User: The target is bacterial ATP synthase subunit delta.

Target sequence: MAEKVTIARPYAKAAFEFAREHGALARWSDFLANASAIVTDDRVAKLLLSPRVMPADLVEVIAGVCADSSGESPDKSANETLDEPMSNFLETLAHNRRLALLPQVAAIFETLRADVENIADVQVTSAMVLDDVQRTRLRDALAKRLKREVRLHVDIDPSLIGGAIVRCGDFVIDGSLKARLQRLATELTH

Starting nanobody: QVQLQESGGGLVQAGGSLRLSCTTSGFTYKPALISWFRQAPGEEREFVGAIIPSSGSTDYADSVKGRFTISRDNAKNTFYLQMNSLKTEDTAVYYCAALNYSYTPGGGVVGVQYWGQGTQVTVSS

Co-folded model of the target and the binder:
Amino acid sequence: MAEKVTIARPYAKAAFEFAREHGALARWSDFLANASAIVTDDRVAKLLLSPRVMPADLVEVIAGVCADSSGESPDKSANETLDEPMSNFLETLAHNRRLALLPQVAAIFETLRADVENIADVQVTSAMVLDDVQRTRLRDALAKRLKREVRLHVDIDPSLIGGAIVRCGDFVIDGSLKARLQRLATELTH
Amino acid sequence: QVQLQESGGGLVQAGGSLRLSCTTSGFTYKPALISWFRQAPGEEREFVGAIIPSSGSTDYADSVKGRFTISRDNAKNTFYLQMNSLKTEDTAVYYCAALNYSYTPGGGVVGVQYWGQGTQVTVSS
Repeated sequence: MAEKVTIARPYAKAAFEFAREHGALARWSDFLANASAIVTDDRVAKLLLSPRVMPADLVEVIAGVCADSSGESPDKSANETLDEPMSNFLETLAHNRRLALLPQVAAIFETLRADVENIADVQVTSAMVLDDVQRTRLRDALAKRLKREVRLHVDIDPSLIGGAIVRCGDFVIDGSLKARLQRLATELTH
Repeated sequence: QVQLQESGGGLVQAGGSLRLSCTTSGFTYKPALISWFRQAPGEEREFVGAIIPSSGSTDYADSVKGRFTISRDNAKNTFYLQMNSLKTEDTAVYYCAALNYSYTPGGGVVGVQYWGQGTQVTVSS
């Protein structure tokens, strides 16, 4: 895990810097997400390890699927090639036998993109559905604490019995007791 | 409608050869991977080999390496399994499978595997 992230970081950073310079962050996010989905497919993952499959063959598979999935019209399949920088990026990973790192590359890319867009993605695992007032208070409290715009992703886990767990990167508040959630929300009202 | 149709199965003597065909139709986009599987009575379905349609690159199970060859005819959307030096243990129903990726509502690309109906290969001693 940590070793894969360490190896993936330079690739993610290079992709991010290129995409940012060319105003293409959204396109590269889509590209990396789809490429990650393909290499994590068990039916394809076997080929990543095969000595008989050339790196260029796997790049062609990924490029073909990514081109098809980005178009919602069948007529877009007539231009099935990715742009040259995306193809070069895949070839670089393939040549170094690192296509399997695409999930880590994609995750780091999204973290870098969120920082530039000044948005913090916050995971909230709650025992119960949060109403609009609770979500707004939590979002505002976190935004003030993090000094960033916050986007909440709420999951329901009844096994918590009560309360919620809030995660953003290494930042974790375990508010399985209602008092902790209320304490966090109070930070903004004063 | 996506369809795969195998053909070319039959009875053959050990040491003989047989060529199976898999004709694909109804795909909007070319399949990412074409695979051959086989299943003997009372056994689990076993991987035989695969071809990447875009490049022609192949990979095989150890049990058939050197004896079986997968090839393609892109003009006919047809994939072949050439089976040489057949053994009685090669007796099975042979299936063609196609892996294709599509967009799903709610986002993301999803791989869907389509199967043919199978063709019987019987190798007699």

Advisor: The structures and binding effects described here may be plausible, but all are computed, not measured.

User: What does Y101F do in the nanobody's CDR3?

Advisor: The starting design has no reliable placement on the target, so Y101 has no contacts to describe. The candidate scores about level with the start, which remains the current lead. F101 is modelled against target I38, D41, V44 and V65, but removing the hydroxyl brings no evident advantage.

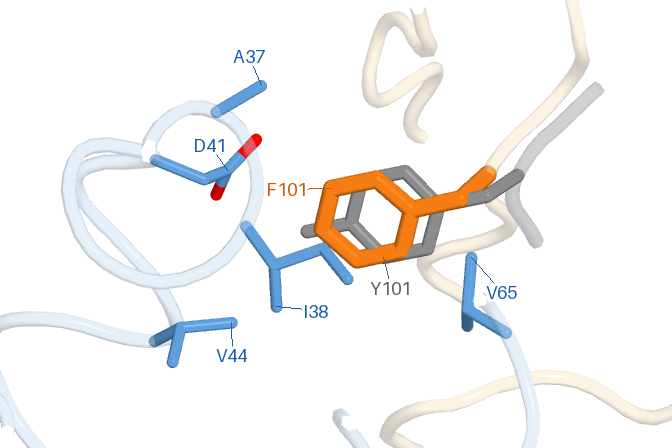
Y101F near target I38, D41, V44 and V65, with the old side chain gray, the new one orange and target residues blue. Throughout, dashed lines are the polar contacts of just the one model drawn; some don't hold up in repeat predictions, and the text doesn't count them.

User: And L99Q, in the same loop?

Advisor: L99 likewise has no defined partners. This candidate scores below the current lead and is dropped. Its placement is also uncertain, so contacts cannot explain why the polar side chain does worse.

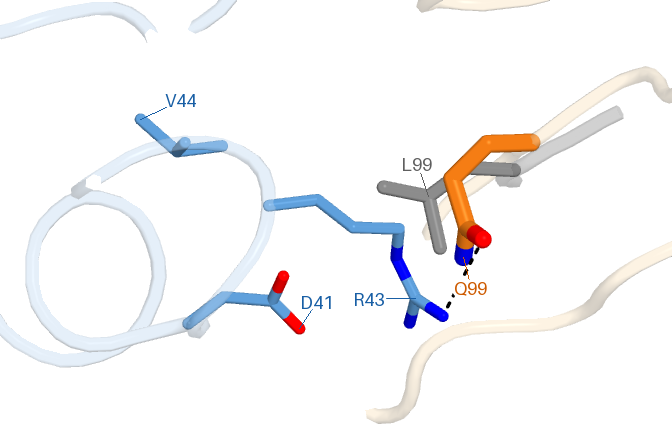
L99Q with target D41, R43 and V44.

User: What about G108R, also in CDR3?

Advisor: G108 has no side chain and no assignable contacts. The candidate scores far above the start and becomes the current lead. The nanobody now has a defined position, with R108 lying against target D30 and A33 and forming a salt bridge to D30. A long, positive side chain reaching this acidic spot on a helix probably anchors the loop.

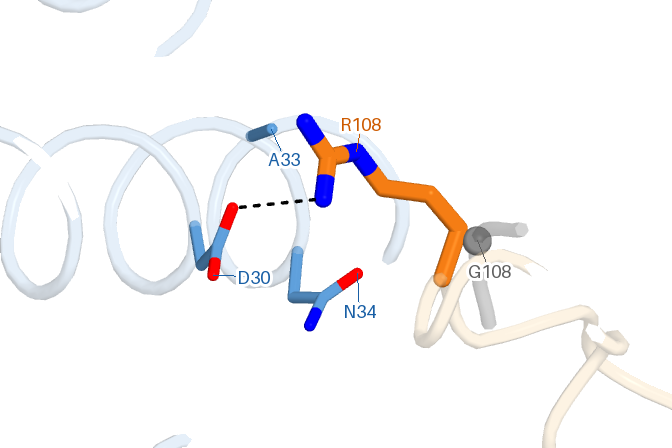
G108R with target D30, A33 and N34.

User: How does D59Y/Y103E fare?

Advisor: In the current lead, D59 in CDR2 touches and hydrogen-bonds to target S50, while Y103 in CDR3 rests on target S69. Changing both puts the candidate far below the current lead. It no longer settles into a reliable position. Losing the S50 bond could matter, as could placing a glutamate near acidic target D68, but the effects cannot be separated.

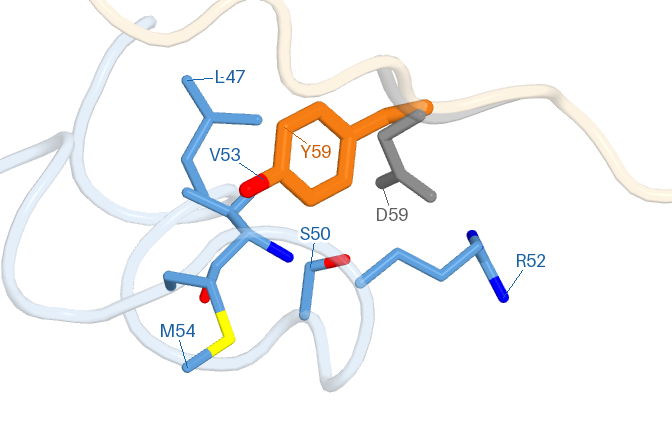
D59Y overlaid on the earlier design's pose, with target L47, S50, R52 and V53.

User: What happens with A32V in CDR1?

Advisor: A32 only grazes target V61. Valine scores above it, so A32V joins G108R in the current lead. V32 sits properly against target V61, suggesting that its extra methyl groups fill a small hydrophobic gap.

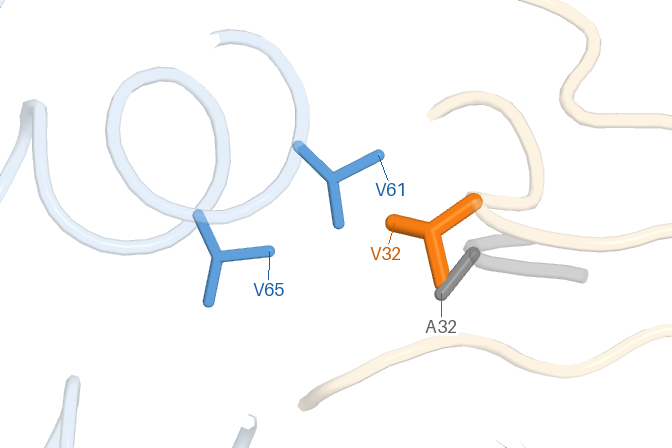
A32V with target V61 and V65.

User: And G111Q in CDR3?

Advisor: G111 makes only glancing contact with target D41 and R43. The candidate scores far below the current lead. No dependable complex is predicted, perhaps because there is little room for a side chain or because the loop needs a backbone shape that glycine allows.

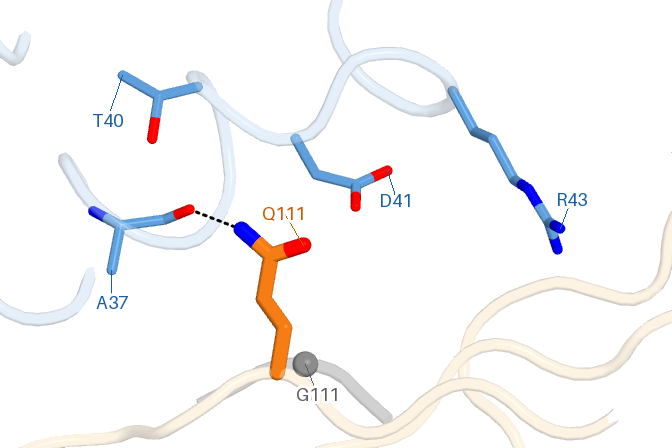
G111Q with target A37, T40, D41 and R43.

User: What about G111W?

Advisor: This replaces the same glycine at the edge of target D41 and R43, and it too scores far below the current lead. The placement is again uncertain. With both a polar and an aromatic replacement faring badly, glycine's smallness or flexibility seems to be what counts, and G111 stays.

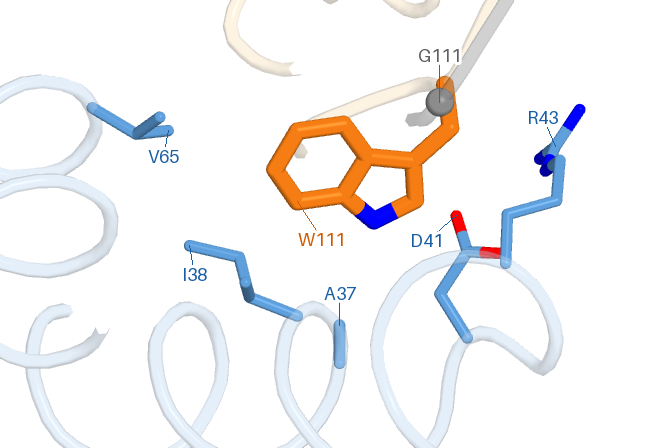
G111W overlaid on the earlier design's pose, with target A37, I38, D41 and R43.

User: How does V109Q compare?

Advisor: V109, in CDR3, nestles against target N34 and V65, and its backbone hydrogen-bonds to N34. Glutamine lands far below the current lead. The model cannot place this candidate with confidence. A compact, nonpolar side chain probably suits the surface at target V65 and helps align the backbone bond.

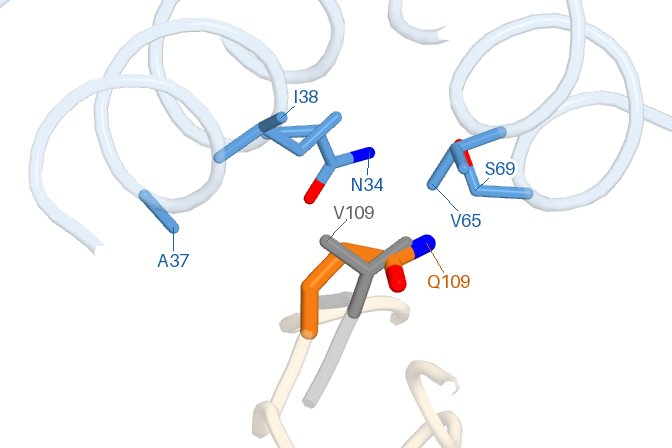
V109Q with target N34, I38 and V65.

User: What does Y103R do?

Advisor: Y103 now touches target D68 and S69 and hydrogen-bonds to the backbone of V65 and D68. The candidate scores above the current lead and replaces it. R103 keeps the S69 contact and bonds to the backbone of target C66. Elsewhere, nanobody V109 gains contact with target I38, while R108 loses its close packing with target D30. Arginine is a good donor to backbone carbonyls, and its charge may suit this acidic neighborhood, although it forms no salt bridge.

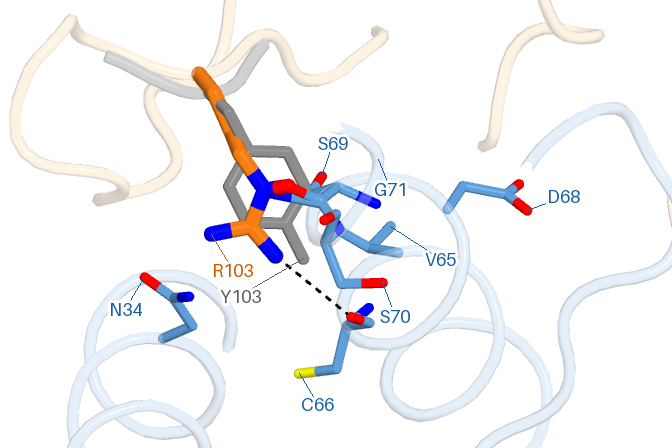
Y103R with target V65, C66, D68 and S69.

User: And L99Y?

Advisor: L99 leans on target R43 in the current lead. With tyrosine there, the candidate scores far below it. Y99 retains R43 and adds contact and a hydrogen bond with target D41, but nanobody V109 loses target I38. The larger ring may push the loop out of register, so added contacts need not mean a better fit.

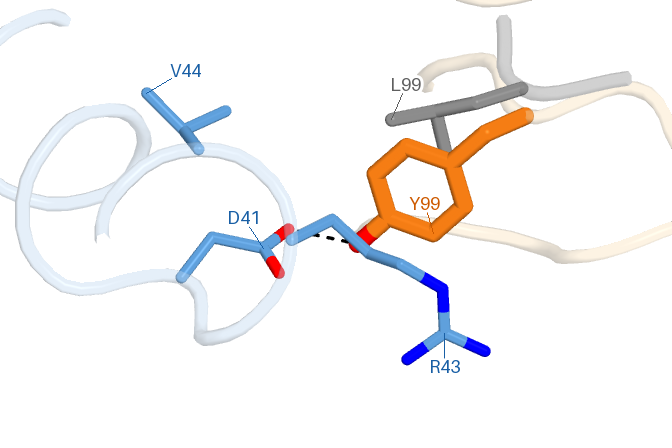
L99Y with target D41, R43 and V44.

User: What does Y101F do in this background?

Advisor: Y101 now lies on target I38, D41 and V65 and hydrogen-bonds to D41. This time the mutation scores below the current lead and is set aside. F101 keeps those neighbors and adds target V44, but cannot make the D41 bond. The backbone bond from nanobody G107 to target N34 also disappears, and these losses plausibly outweigh the added packing.

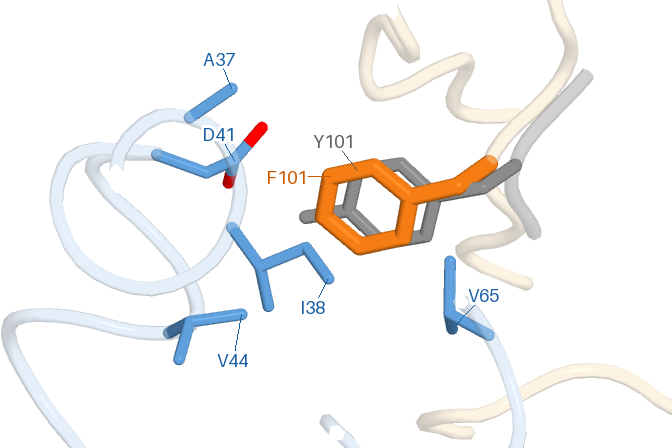
Y101F with target I38, D41, V44 and V65.

User: How about V32W?

Advisor: V32 sits against target V61. Tryptophan scores far below the current lead. W32 reaches target V44, V61 and V65, yet nanobody S55 parts from target D57, and nanobody Y101 and G107 lose their bonds to target D41 and N34. The bulky ring probably wedges the surrounding interface apart.

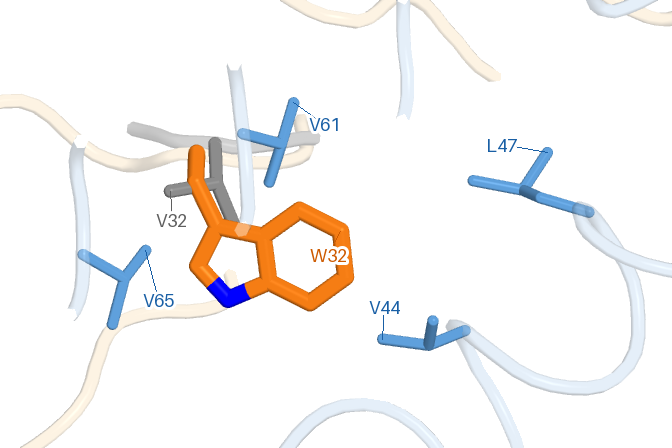
V32W with target V44, L47, V61 and V65.

User: What about N100V/Y101F?

Advisor: N100, in CDR3, has no persistent target contact, while Y101 touches target I38, D41 and V65 and bonds to D41. The pair scores above the current lead, and both mutations are carried forward. V100 has no lasting partner either. F101 behaves as before, adding target V44 while the D41 bond and nanobody G107's bond to target N34 are lost. Since Y101F alone scores lower in the same background, N100V appears to make the difference, perhaps by shaping the loop. Its effect without Y101F is unknown.

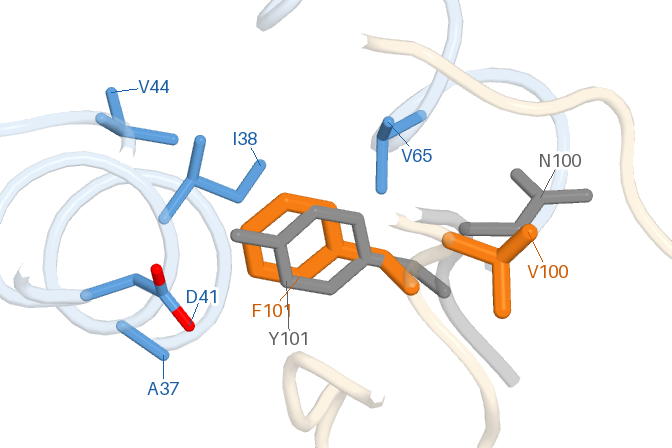
N100V/Y101F with target I38, D41, V44 and V65.

User: How does L99E fare?

Advisor: L99 still rests on target R43. The glutamate candidate comes in far below the current lead. E99 ends up against target D41, bringing like charges together, and nanobody V109 loses target I38. Nanobody L33 and Q113 gain contacts with target R43, and R103 bonds to the target's D68 backbone, but these apparently cannot offset the repulsion and the loss of leucine's fit.

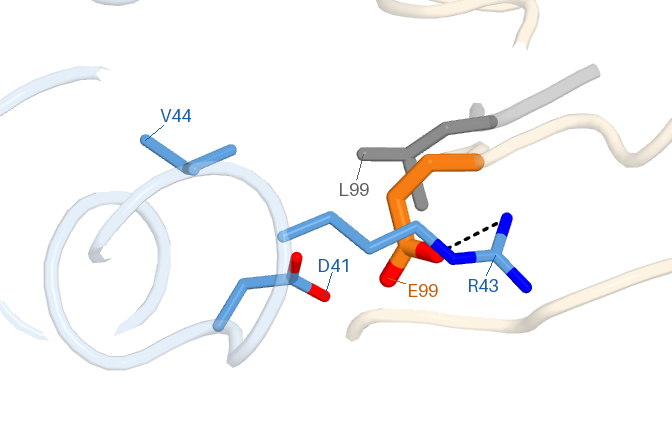
L99E with target D41, R43 and V44.

User: And S102P in CDR3?

Advisor: S102 does not consistently touch the target. The candidate scores about even with the current lead, which is retained. P102 makes no regular contact either, though nanobody R103 gains a bond to the target's C66 backbone. The loop seems to tolerate proline's rigidity without benefiting from it.

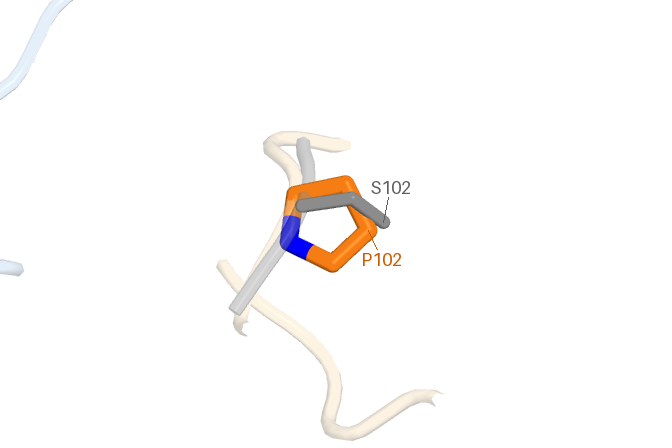
S102P, with no target residue near enough to draw.

User: What does V100T do?

Advisor: V100 has no stable partner on the target. Threonine scores much the same, so the current lead keeps valine. T100 also stays out of the interface, while nanobody R103 gains a bond to the target's D68 backbone. Valine and threonine both branch at the beta carbon, so shape may matter more here than polarity.

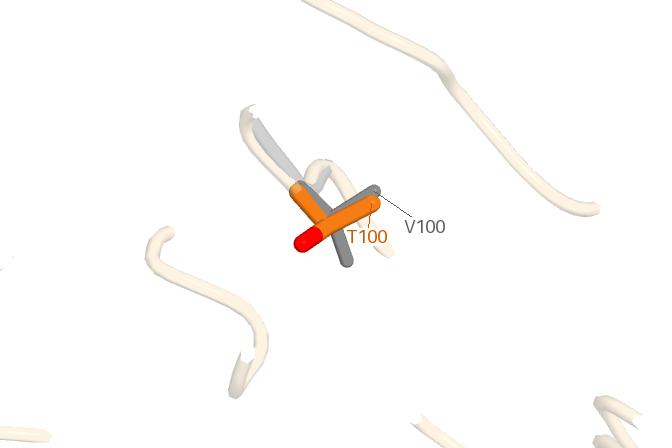
V100T, with no target residue close enough to show.

User: What about V32M/D59Y?

Advisor: V32 contacts target V61, and D59 hydrogen-bonds to target S50 and now forms a salt bridge with R52. Together the mutations score far below the current lead. M32 touches target V44 and V61, while Y59 lies against target R52 and V53 and bonds to D57. The S50 bond and salt bridge are gone, as is nanobody R103's bond to the target's V65 backbone. Losing the aspartate is a plausible cause, but methionine's length may contribute.

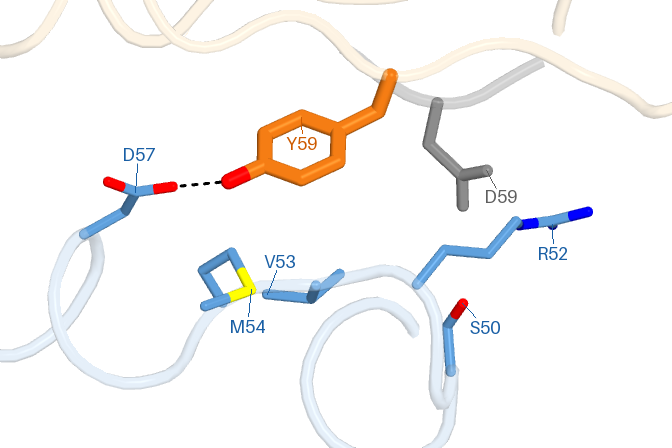
D59Y with target S50, R52, V53 and D57.

User: And R103I/R108I?

Advisor: R103 bonds to the target's V65 backbone and touches S69, while R108 meets target D30 and A33 and makes the D30 salt bridge. This candidate falls far below the current lead. I103 keeps only S69, I108 has no lasting contact, and nanobody V109 loses both its bond to target N34 and its contact with I38. Isoleucine lacks arginine's reach, charge and side-chain donors, which probably explains the drop, though each mutation's share is unknown.

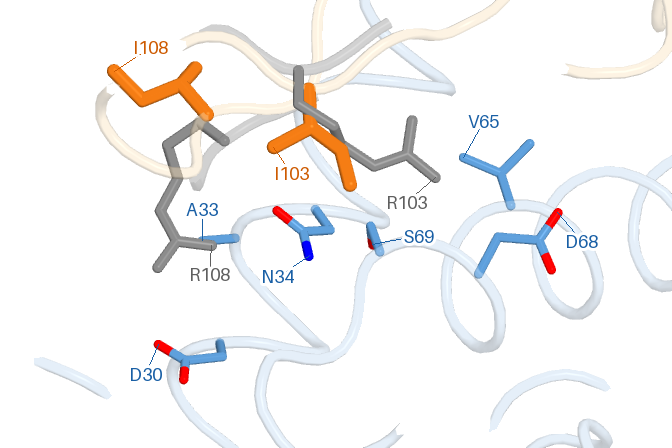
R103I/R108I with target D30, A33, N34, V65 and S69.

User: Which design is best overall?

Advisor: The one carrying A32V/N100V/Y101F/Y103R/G108R, which scores far above the start and has a confidently predicted interface.

Its sequence is: QVQLQESGGGLVQAGGSLRLSCTTSGFTYKPVLISWFRQAPGEEREFVGAIIPSSGSTDYADSVKGRFTISRDNAKNTFYLQMNSLKTEDTAVYYCAALVFSRTPGGRVVGVQYWGQGTQVTVSS

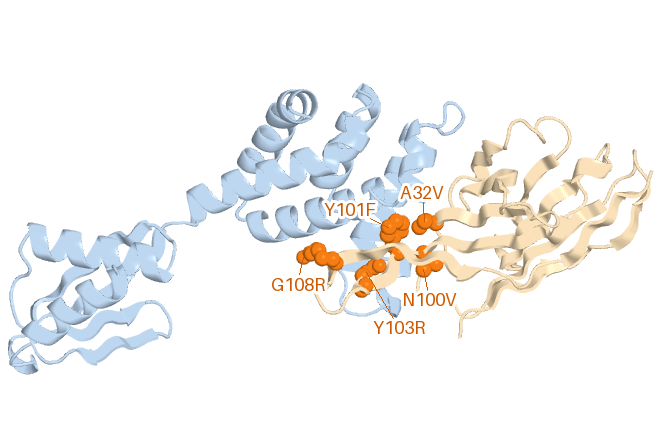
The whole final complex, with the target pale blue, the nanobody pale orange and side chains that differ from the start as orange spheres.

User: What does this target want from a binder?

Advisor: The predictions favor a closely fitted hydrophobic center flanked by polar anchors. At the center, the nanobody's aromatic F101 covers target I38, D41, V44 and V65. Compact V109 meets target N34, I38 and V65, with a backbone bond to N34, and V32 meets target V61, where alanine seems too small and tryptophan too large. Leucine is preferred at nanobody position 99, against target R43.

Around that center, they favor arginine at nanobody position 108 for target D30, and arginine at 103 for the target backbone near V65. Aspartate at 59 complements target S50 and R52, although it is only ever changed alongside another mutation. Nanobody L33 and I52 against target L47, and S55 and S57 against target D57, add modelled support that no candidate probes. Within CDR3, glycine is favored at 111, and valine or threonine at 100 when F101 is present.

The predictions disfavor glutamine, tyrosine or glutamate at nanobody position 99, glutamine at 109, bulk at 32 or 111, and replacing both arginines with isoleucine. A larger side chain that gains local contacts tends to score lower when it disturbs the contacts around it.